A Minibinder for the TPR Domain of a Bacterial Cytochrome c-Type Biogenesis Protein H

The binder covers a helical surface on the target, the TPR domain-containing cytochrome c-type biogenesis protein H from Bacteria. Much of this surface is greasy, built from isoleucine, leucine, alanine and aromatic side chains, with lysines, arginines and glutamates scattered among them. A good partner must bury the first kind and pair with the second. All structures and binding outcomes here come from computation; none was measured at the bench.

The target sequence: MKYRYLYRVLITVIYGSSLVLASSAPGNEASCEKNASTLATEGKLDEGIAAIKLCLAENPSQAKAHVILGTLLFKKGDSQQAMASFNTALELQPRSSAAKTGKGVILAQAGDLKTAESILREALELNPNPARTHYELGLIYERLGDTKEALAQFKKGIISFEQRTR
The starting binder, 88 residues: MSFAEKILKVVKEELKKSDDIEEVLKKVKKAFKDYKDLDSEDEKKLYRKLMLILLEALDEKKSIKAIKKIHEIWEEIEFKNKGVTLEE

Modelled complex:
Amino acid sequence: MKYRYLYRVLITVIYGSSLVLASSAPGNEASCEKNASTLATEGKLDEGIAAIKLCLAENPSQAKAHVILGTLLFKKGDSQQAMASFNTALELQPRSSAAKTGKGVILAQAGDLKTAESILREALELNPNPARTHYELGLIYERLGDTKEALAQFKKGIISFEQRTR
Amino acid sequence: MSFAEKILKVVKEELKKSDDIEEVLKKVKKAFKDYKDLDSEDEKKLYRKLMLILLEALDEKKSIKAIKKIHEIWEEIEFKNKGVTLEE
Repeated sequence: MKYRYLYRVLITVIYGSSLVLASSAPGNEASCEKNASTLATEGKLDEGIAAIKLCLAENPSQAKAHVILGTLLFKKGDSQQAMASFNTALELQPRSSAAKTGKGVILAQAGDLKTAESILREALELNPNPARTHYELGLIYERLGDTKEALAQFKKGIISFEQRTR
Repeated sequence: MSFAEKILKVVKEELKKSDDIEEVLKKVKKAFKDYKDLDSEDEKKLYRKLMLILLEALDEKKSIKAIKKIHEIWEEIEFKNKGVTLEE
């Protein structure tokens, strides 16, 4: 929480007020996903879940929408429904790195660290620079007591964020 | 001495005293008051350099707790930016 406030202050200082006023005009093909994500970041998690579910009722074959639903359900603490959403995303797009990462997170939370590590490394083969996947692998190695590998994975995650924000 | 080297020196000195990333960032900002005079592209480059310098300094101390905090901050930024960047 403290670092979220500090980051918001730092971003405002670096970019001035233009970050607050400058909004990109997003493409229409992502408006449903953007709406759900925006509601979640405003603390309206249930409203974000409802919004993404409405989009899926109109077009159920959207793998990205199932990933967002799974992510929001996981943030709400509903790991069972989150896993179902990630599995549906993988049925639609078997090469979804984000869905594999979501499954890996749930498996790690359930204590199945070997399976979680395996699926998270598959996600890295599909997207070699997902910051979230490296972070979750770092957590796994920390729980396994492998401090050296945990540090390496956390560092890779931060470098992935830096490369993405270039 | 380059600007990045001056920042790294300040970061290393403050990290000898504390793992508190918020306190270190406050001290770095205070030490380099003219940071505000950069234009927006230079500000983005400086922000990126500050985060890499903090990572390098924390890696030298091998503070997993502090590096996890940096990662959590960057993850939150990415989550919020999905609404701005539309995940593309």

The starting binder, which is the first working design, has four helices. Helix 4 does most of the work: its I64 and I67 lie against target residues such as L151 and F154, K68 pairs with E142, E75 pairs with R132, and F79 sits among A40, T41 and K75. Helix 3 adds L55 against K155 and I158, and R48 against E162.

The first variant carries I67Y, E72Y and K80L, all on helix 4. I67 rests on the target's F154, E72 has no steady partner, and K80 only grazes T41. The predicted affinity of the I67Y, E72Y, K80L variant, set against the working design, comes out behind, so the working design stays. Y67 reaches L151, F154 and I158, Y72 finds nothing steady, and L80 makes only slight contact. The binder also shifts, bringing L86 onto K64 and V67. These added contacts don't explain the loss.

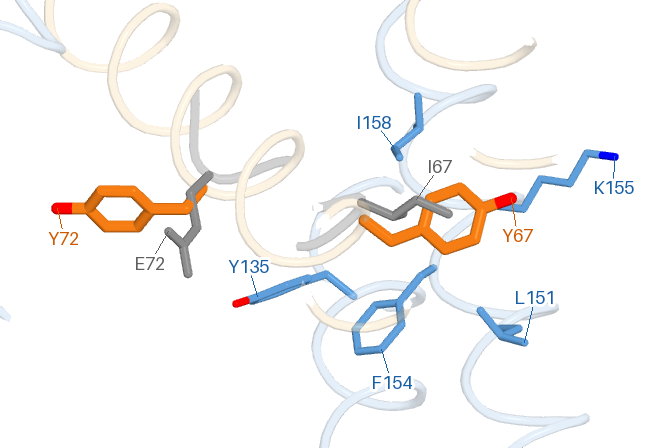
Close-up of I67Y and E72Y, with the old side chains gray, the new ones orange and target residues Y135, L151, F154, K155 and I158 blue. In every panel, a dashed line is a polar contact in that particular model; the description keeps to bonds found in a majority of the models.

The next variant combines D59S on helix 3, K62P in the loop before helix 4, and E75D on helix 4. D59 and K62 touch nothing steadily, while E75 holds its salt bridge to the target's R132. D59S, K62P, E75D in the binder: likely a poorer binder than the working design, which is kept. The model gives no reliable placement for this variant, so its contacts can't be read. Aspartate keeps the charge but is shorter than glutamate, which may weaken the pairing with R132.

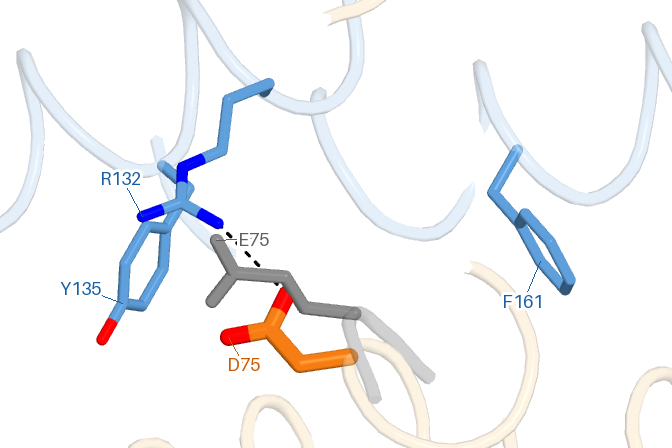
Close-up of E75D with target residues R132, Y135 and F161.

R48I, E75M and F79E come next. R48, on helix 3, pairs with the target's E162; E75 pairs with R132; F79 lies against A40, T41 and K75. As far as binding the target goes, this set is predicted to be detrimental, and the working design is unchanged. Again the modelled placement is too uncertain to read. The changes remove both charges that formed salt bridges and an aromatic ring, a plausible cost that can't be divided among them.

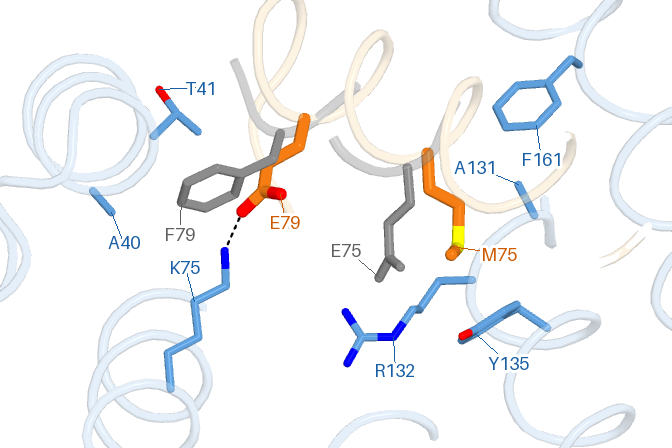
Close-up of E75M and F79E with target residues A40, T41, K75, A131, R132, Y135 and F161.

Helix 4 changes again with H71L, E75L and K82N. H71 touches the target's Y135, E75 pairs with R132, and K82 has no steady contact. H71L, E75L, K82N may render the binder, relative to the working design, more potent at binding the target, by prediction, and it becomes the new working design. L71 now covers Y135, F154, G157 and I158, and L75 lies on A131, R132 and Y135; N82 remains idle. As the binder shifts, Y47 meets G16, L55 meets I159 and I64 meets A150. The leucines probably suit this largely apolar patch, though their effects aren't separated.

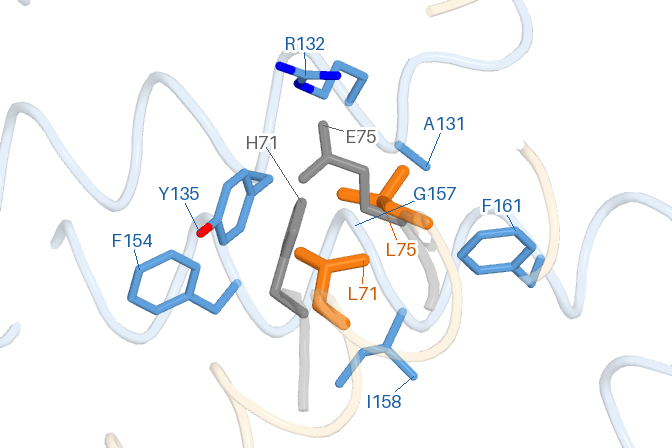
Close-up of H71L and E75L with target residues A131, R132, Y135, F154, G157, I158 and F161.

Y47H and L54N alter helix 3. Y47 touches the target's G16, and L54 sits against L10 and V13. Set against the working design, the Y47H, L54N substitutions are predicted to underperform, and they are dropped. H47 moves to Y15, N54 loses its contacts, and W74 leaves S17. Polar asparagine is likely a poor stand-in for leucine beside L10 and V13.

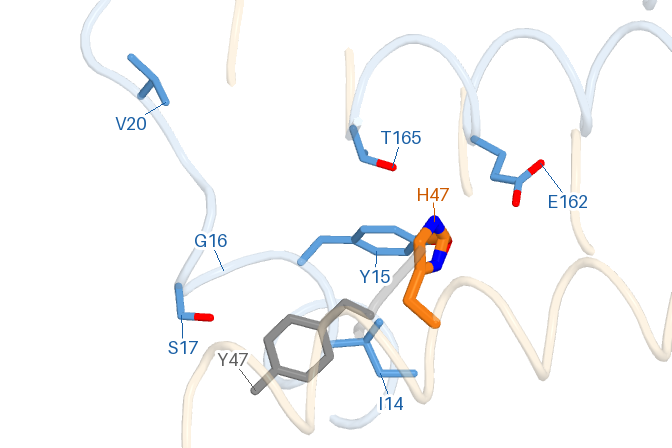
Close-up of Y47H with target residues I14, Y15, G16, S17, V20, E162 and T165.

Now E14D on helix 1, L71Y on helix 4 and G83S in the following loop. E14 is idle, L71 covers Y135, F154, G157 and I158 of the target, and G83 brushes S37 and T41. The sequence containing E14D, L71Y, G83S is predicted to bind the target with about unchanged tightness, and the working design stays. The side chain of Y71 hydrogen-bonds to the backbone of A131 and Y135 and adds contacts with H134 and F161, while the backbone of S83 hydrogen-bonds to K75. Yet the shifted binder loses Y47 from G16, R48 from E162 and L55 from I159. Gains and losses may offset each other.

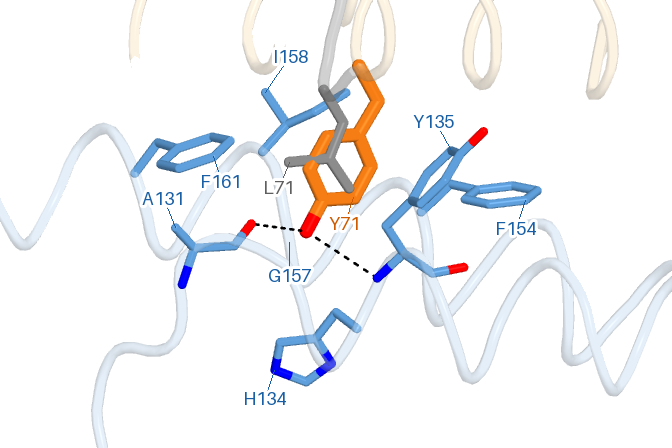
Close-up of L71Y with target residues A131, H134, Y135, F154, G157, I158 and F161.

The following variant has L52K on helix 3, N81K near the end of helix 4, and V84I in the loop beyond. L52 touches the target's E162 and N81 grazes A22. V84 sits on I68 and T71, and its backbone hydrogen-bonds to S37. The predicted affinity of the L52K, N81K, V84I variant, set against the working design, comes out far ahead, and it is carried forward. I84 keeps these contacts and adds A40 and L72; K52 touches nothing steadily, and K81 only skims Q163 and R166. The binder shifts too: helix 3 gives up contacts at Y47, R48 and L55, while helix 1 places E5 on Q163, L8 on F161 and V11 on I158. Isoleucine's extra bulk probably helps at 84, but the shift prevents assigning it the credit.

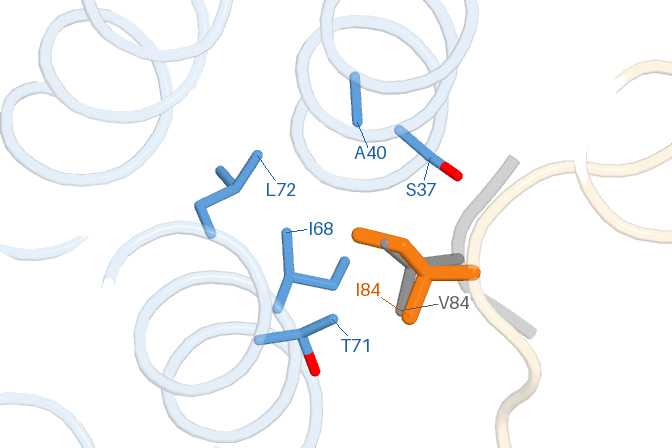
Close-up of V84I with target residues S37, A40, I68, T71 and L72.

I64V on helix 4 is paired with E87D near the chain's end. I64 touches the target's T147, A150, L151 and F154; E87 grazes S97 and A98. I64V, E87D in the binder: likely a better binder than the working design, so it takes that place. V64 gives up only A150, and D87 now skims N127. The contacts don't explain the improvement.

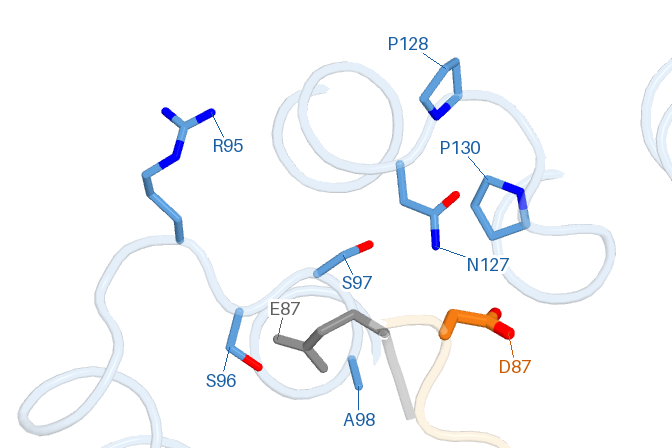
Close-up of E87D with target residues R95, S96, S97, A98, N127, P128 and P130.

K12L and E72F affect helices 1 and 4. K12 lies on the target's I158 and I159 while its side chain hydrogen-bonds to the backbone of F161; E72 touches Y135 and hydrogen-bonds to it. As far as binding the target goes, K12L, E72F is predicted to be strongly detrimental, and it is set aside. L12 keeps only I158, F72 keeps Y135 without the hydrogen bond, and L15 leaves I158 and I159. Neither new side chain can hydrogen-bond, which may be part of the cost.

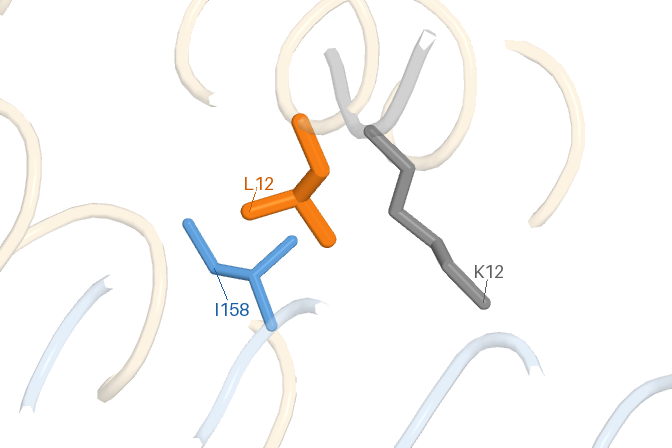
Close-up of K12L with target residue I158, the old binder laid onto the new pose.

I70M and E76R both lie on helix 4. I70 touches the target's I158, and E76 has no steady contact. I70M, E76R may render the binder, relative to the working design, much less potent at binding the target, according to the prediction, and the working design remains. M70 still meets I158 and R76 meets nothing, but the binder shifts and K12 loses its hydrogen bond to F161. That loss may contribute, though the contacts hardly account for so large a drop.

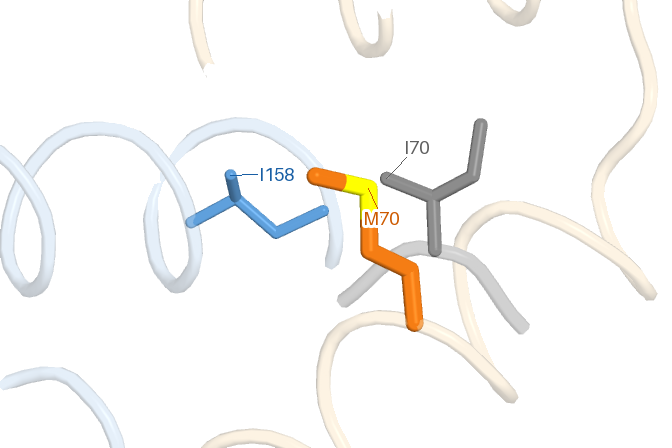
Close-up of I70M with target residue I158.

D19Q, W74F and N82F come together. D19, in the loop after helix 1, forms a salt bridge with the target's K155; on helix 4, W74 touches F161 and N82 touches R164. Against the working design, the D19Q, W74F, N82F set is predicted to underperform by a wide margin, and it is not kept. F74 still meets F161, but Q19 and F82 have no steady contacts. Glutamine is uncharged and can't replace the salt bridge to K155, a likely part of the loss.

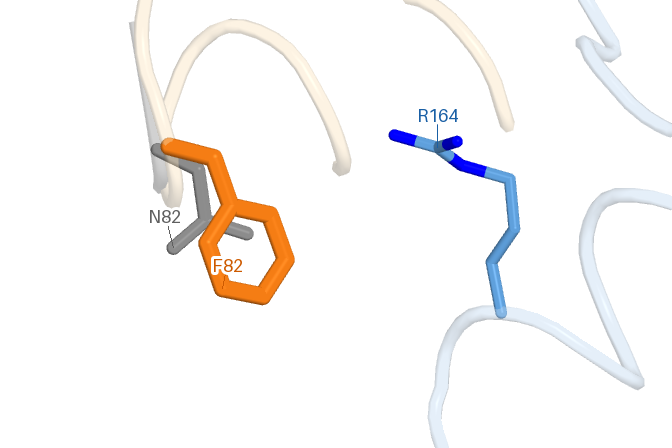
Close-up of N82F with target residue R164.

E5Q, L75T and K81R follow. E5, on helix 1, touches the target's Q163; on helix 4, L75 lies among A131, R132, Y135 and F161, and K81 grazes R164. The sequence containing E5Q, L75T, K81R is predicted to bind the target much more loosely, so the working design stands. Q5 and T75 lose their contacts, R81 meets T165, and E78 loses its salt bridge with R164. Threonine is smaller and more polar than leucine, so it probably fills the site at 75 poorly.

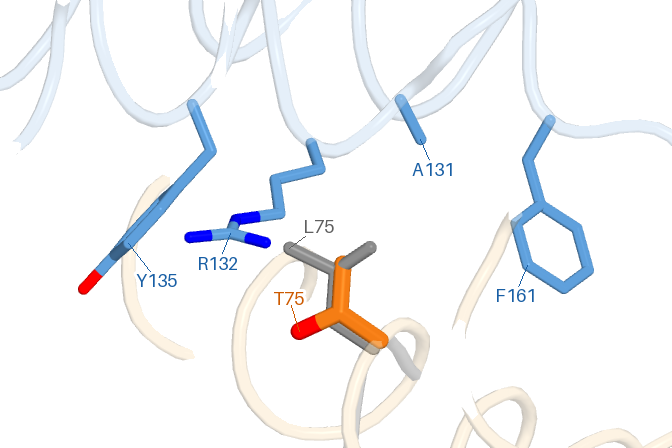
Close-up of L75T with target residues A131, R132, Y135 and F161.

K9R on helix 1 and E76Q on helix 4 change two residues without steady contacts. The predicted affinity of the K9R, E76Q variant, set against the working design, comes out about even, and the working design is retained. R9 gains a hydrogen bond to the target's Q163, Q76 stays idle, and L86 leaves I68. The gain and the loss may roughly cancel.

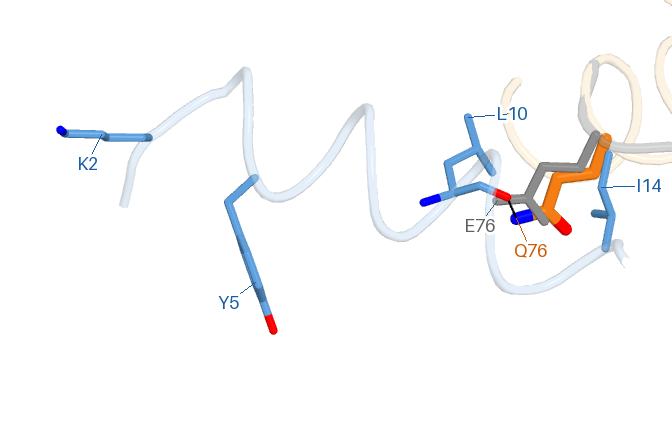
Close-up of E76Q with target residues K2, Y5, L10 and I14.

V11A and K16M on helix 1 join I67M on helix 4. V11 touches the target's I158, K16 grazes I159, and I67 covers L151, F154 and K155. V11A, K16M, I67M in the binder: likely a far poorer binder than the working design, which is kept. M67 holds its contacts and adds I158, and D59 forms a salt bridge with K155. But A11 and M16 touch nothing steadily, and K12 loses I159 and its hydrogen bond to F161. Alanine's smaller side chain probably explains the lost contact at 11.

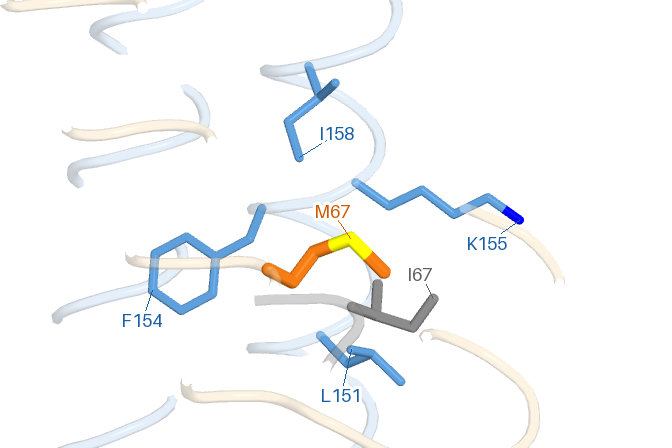
Close-up of I67M with target residues L151, F154, K155 and I158.

L15Y on helix 1, N82D on helix 4 and E88F at the chain's end form the next variant. L15 covers the target's K155, I158 and I159; N82 touches R164; E88 touches S96 and hydrogen-bonds to it. As far as binding the target goes, L15Y, N82D, E88F is predicted to be severely detrimental, and it is dropped. F88 finds T71, A98, T101, G102 and R132, but Y15 has no steady contact, D82 only grazes S37, and K12 again loses its hydrogen bond to F161. Tyrosine is bulkier and more polar than leucine, and may not fit where L15 sat.

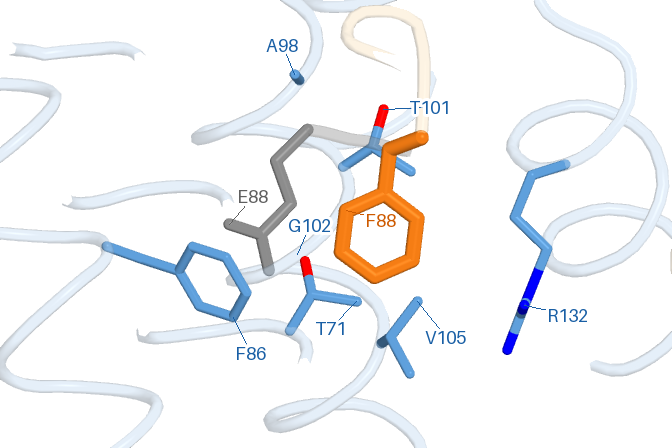
Close-up of E88F with target residues T71, F86, A98, T101, G102, V105 and R132, the old binder laid onto the new pose.

The last variant has K9L on helix 1, I21V on helix 2 and K80A on helix 4. K9 is idle, I21 touches the target's L151 and K155, and K80 grazes T41. K9L, I21V, K80A may render the binder, relative to the working design, less potent at binding the target, as computed, and it is not adopted. V21 keeps L151 but loses K155, L9 stays idle, and A80 still skims T41. K12 gains E162 but loses its hydrogen bond to F161. Valine's smaller side chain may account for the lost contact with K155.

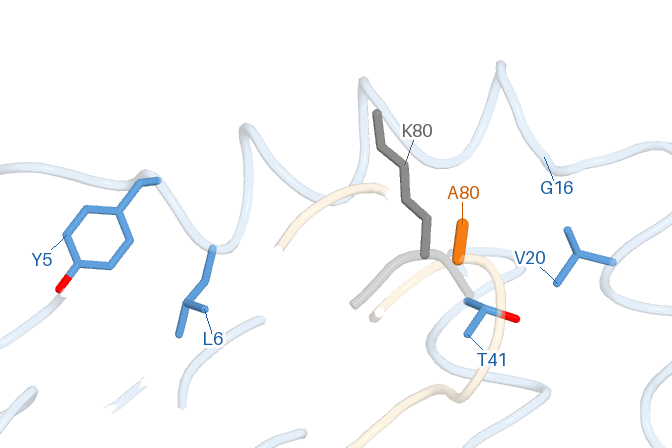
Close-up of K80A with target residues Y5, L6, G16, V20 and T41.

The best design overall is therefore the one reached with I64V and E87D. It also carries H71L, E75L, K82N, L52K, N81K and V84I, and is predicted to bind far better than the starting binder.

The final binder: MSFAEKILKVVKEELKKSDDIEEVLKKVKKAFKDYKDLDSEDEKKLYRKLMKILLEALDEKKSVKAIKKILEIWLEIEFKKNGITLDE

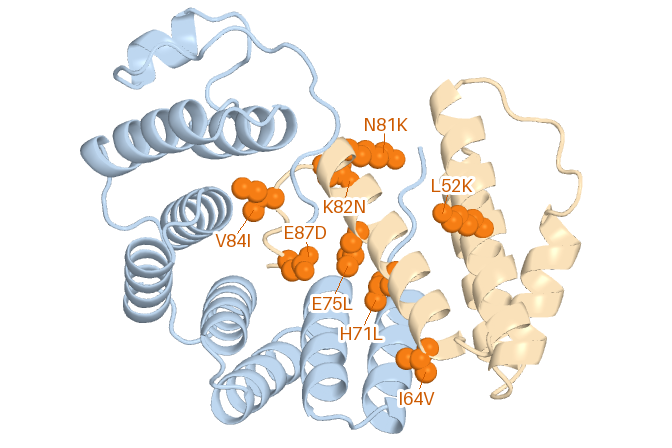
The whole final complex, with the target pale blue, the binder pale orange and the side chains that differ from the start shown as orange spheres.

The predictions favor a binder that lays apolar side chains along helices 1 and 4 and places charges only where the target answers them. Around the target's Y135, F154 and I158, position 71 takes leucine, or tyrosine at about equal predicted strength in the one set that tried it. Position 75 favors leucine; aspartate, methionine and threonine there all appeared in weaker sets. Isoleucine at 84 suits the pocket of A40, I68, T71 and L72, and V11, L15 and I67 are best left alone. K12 deserves particular care, since every later variant that lost its hydrogen bond to F161 was predicted to be weaker. Useful charge pairs are D19 with K155, K68 with E142 and E78 with R164. Positions 9 and 76 tolerate arginine and glutamine, respectively. What to avoid is trimming or adding polarity at buried apolar positions, and removing a charge that has a partner. Because changes came in groups, these remain leanings rather than proven rules for single residues.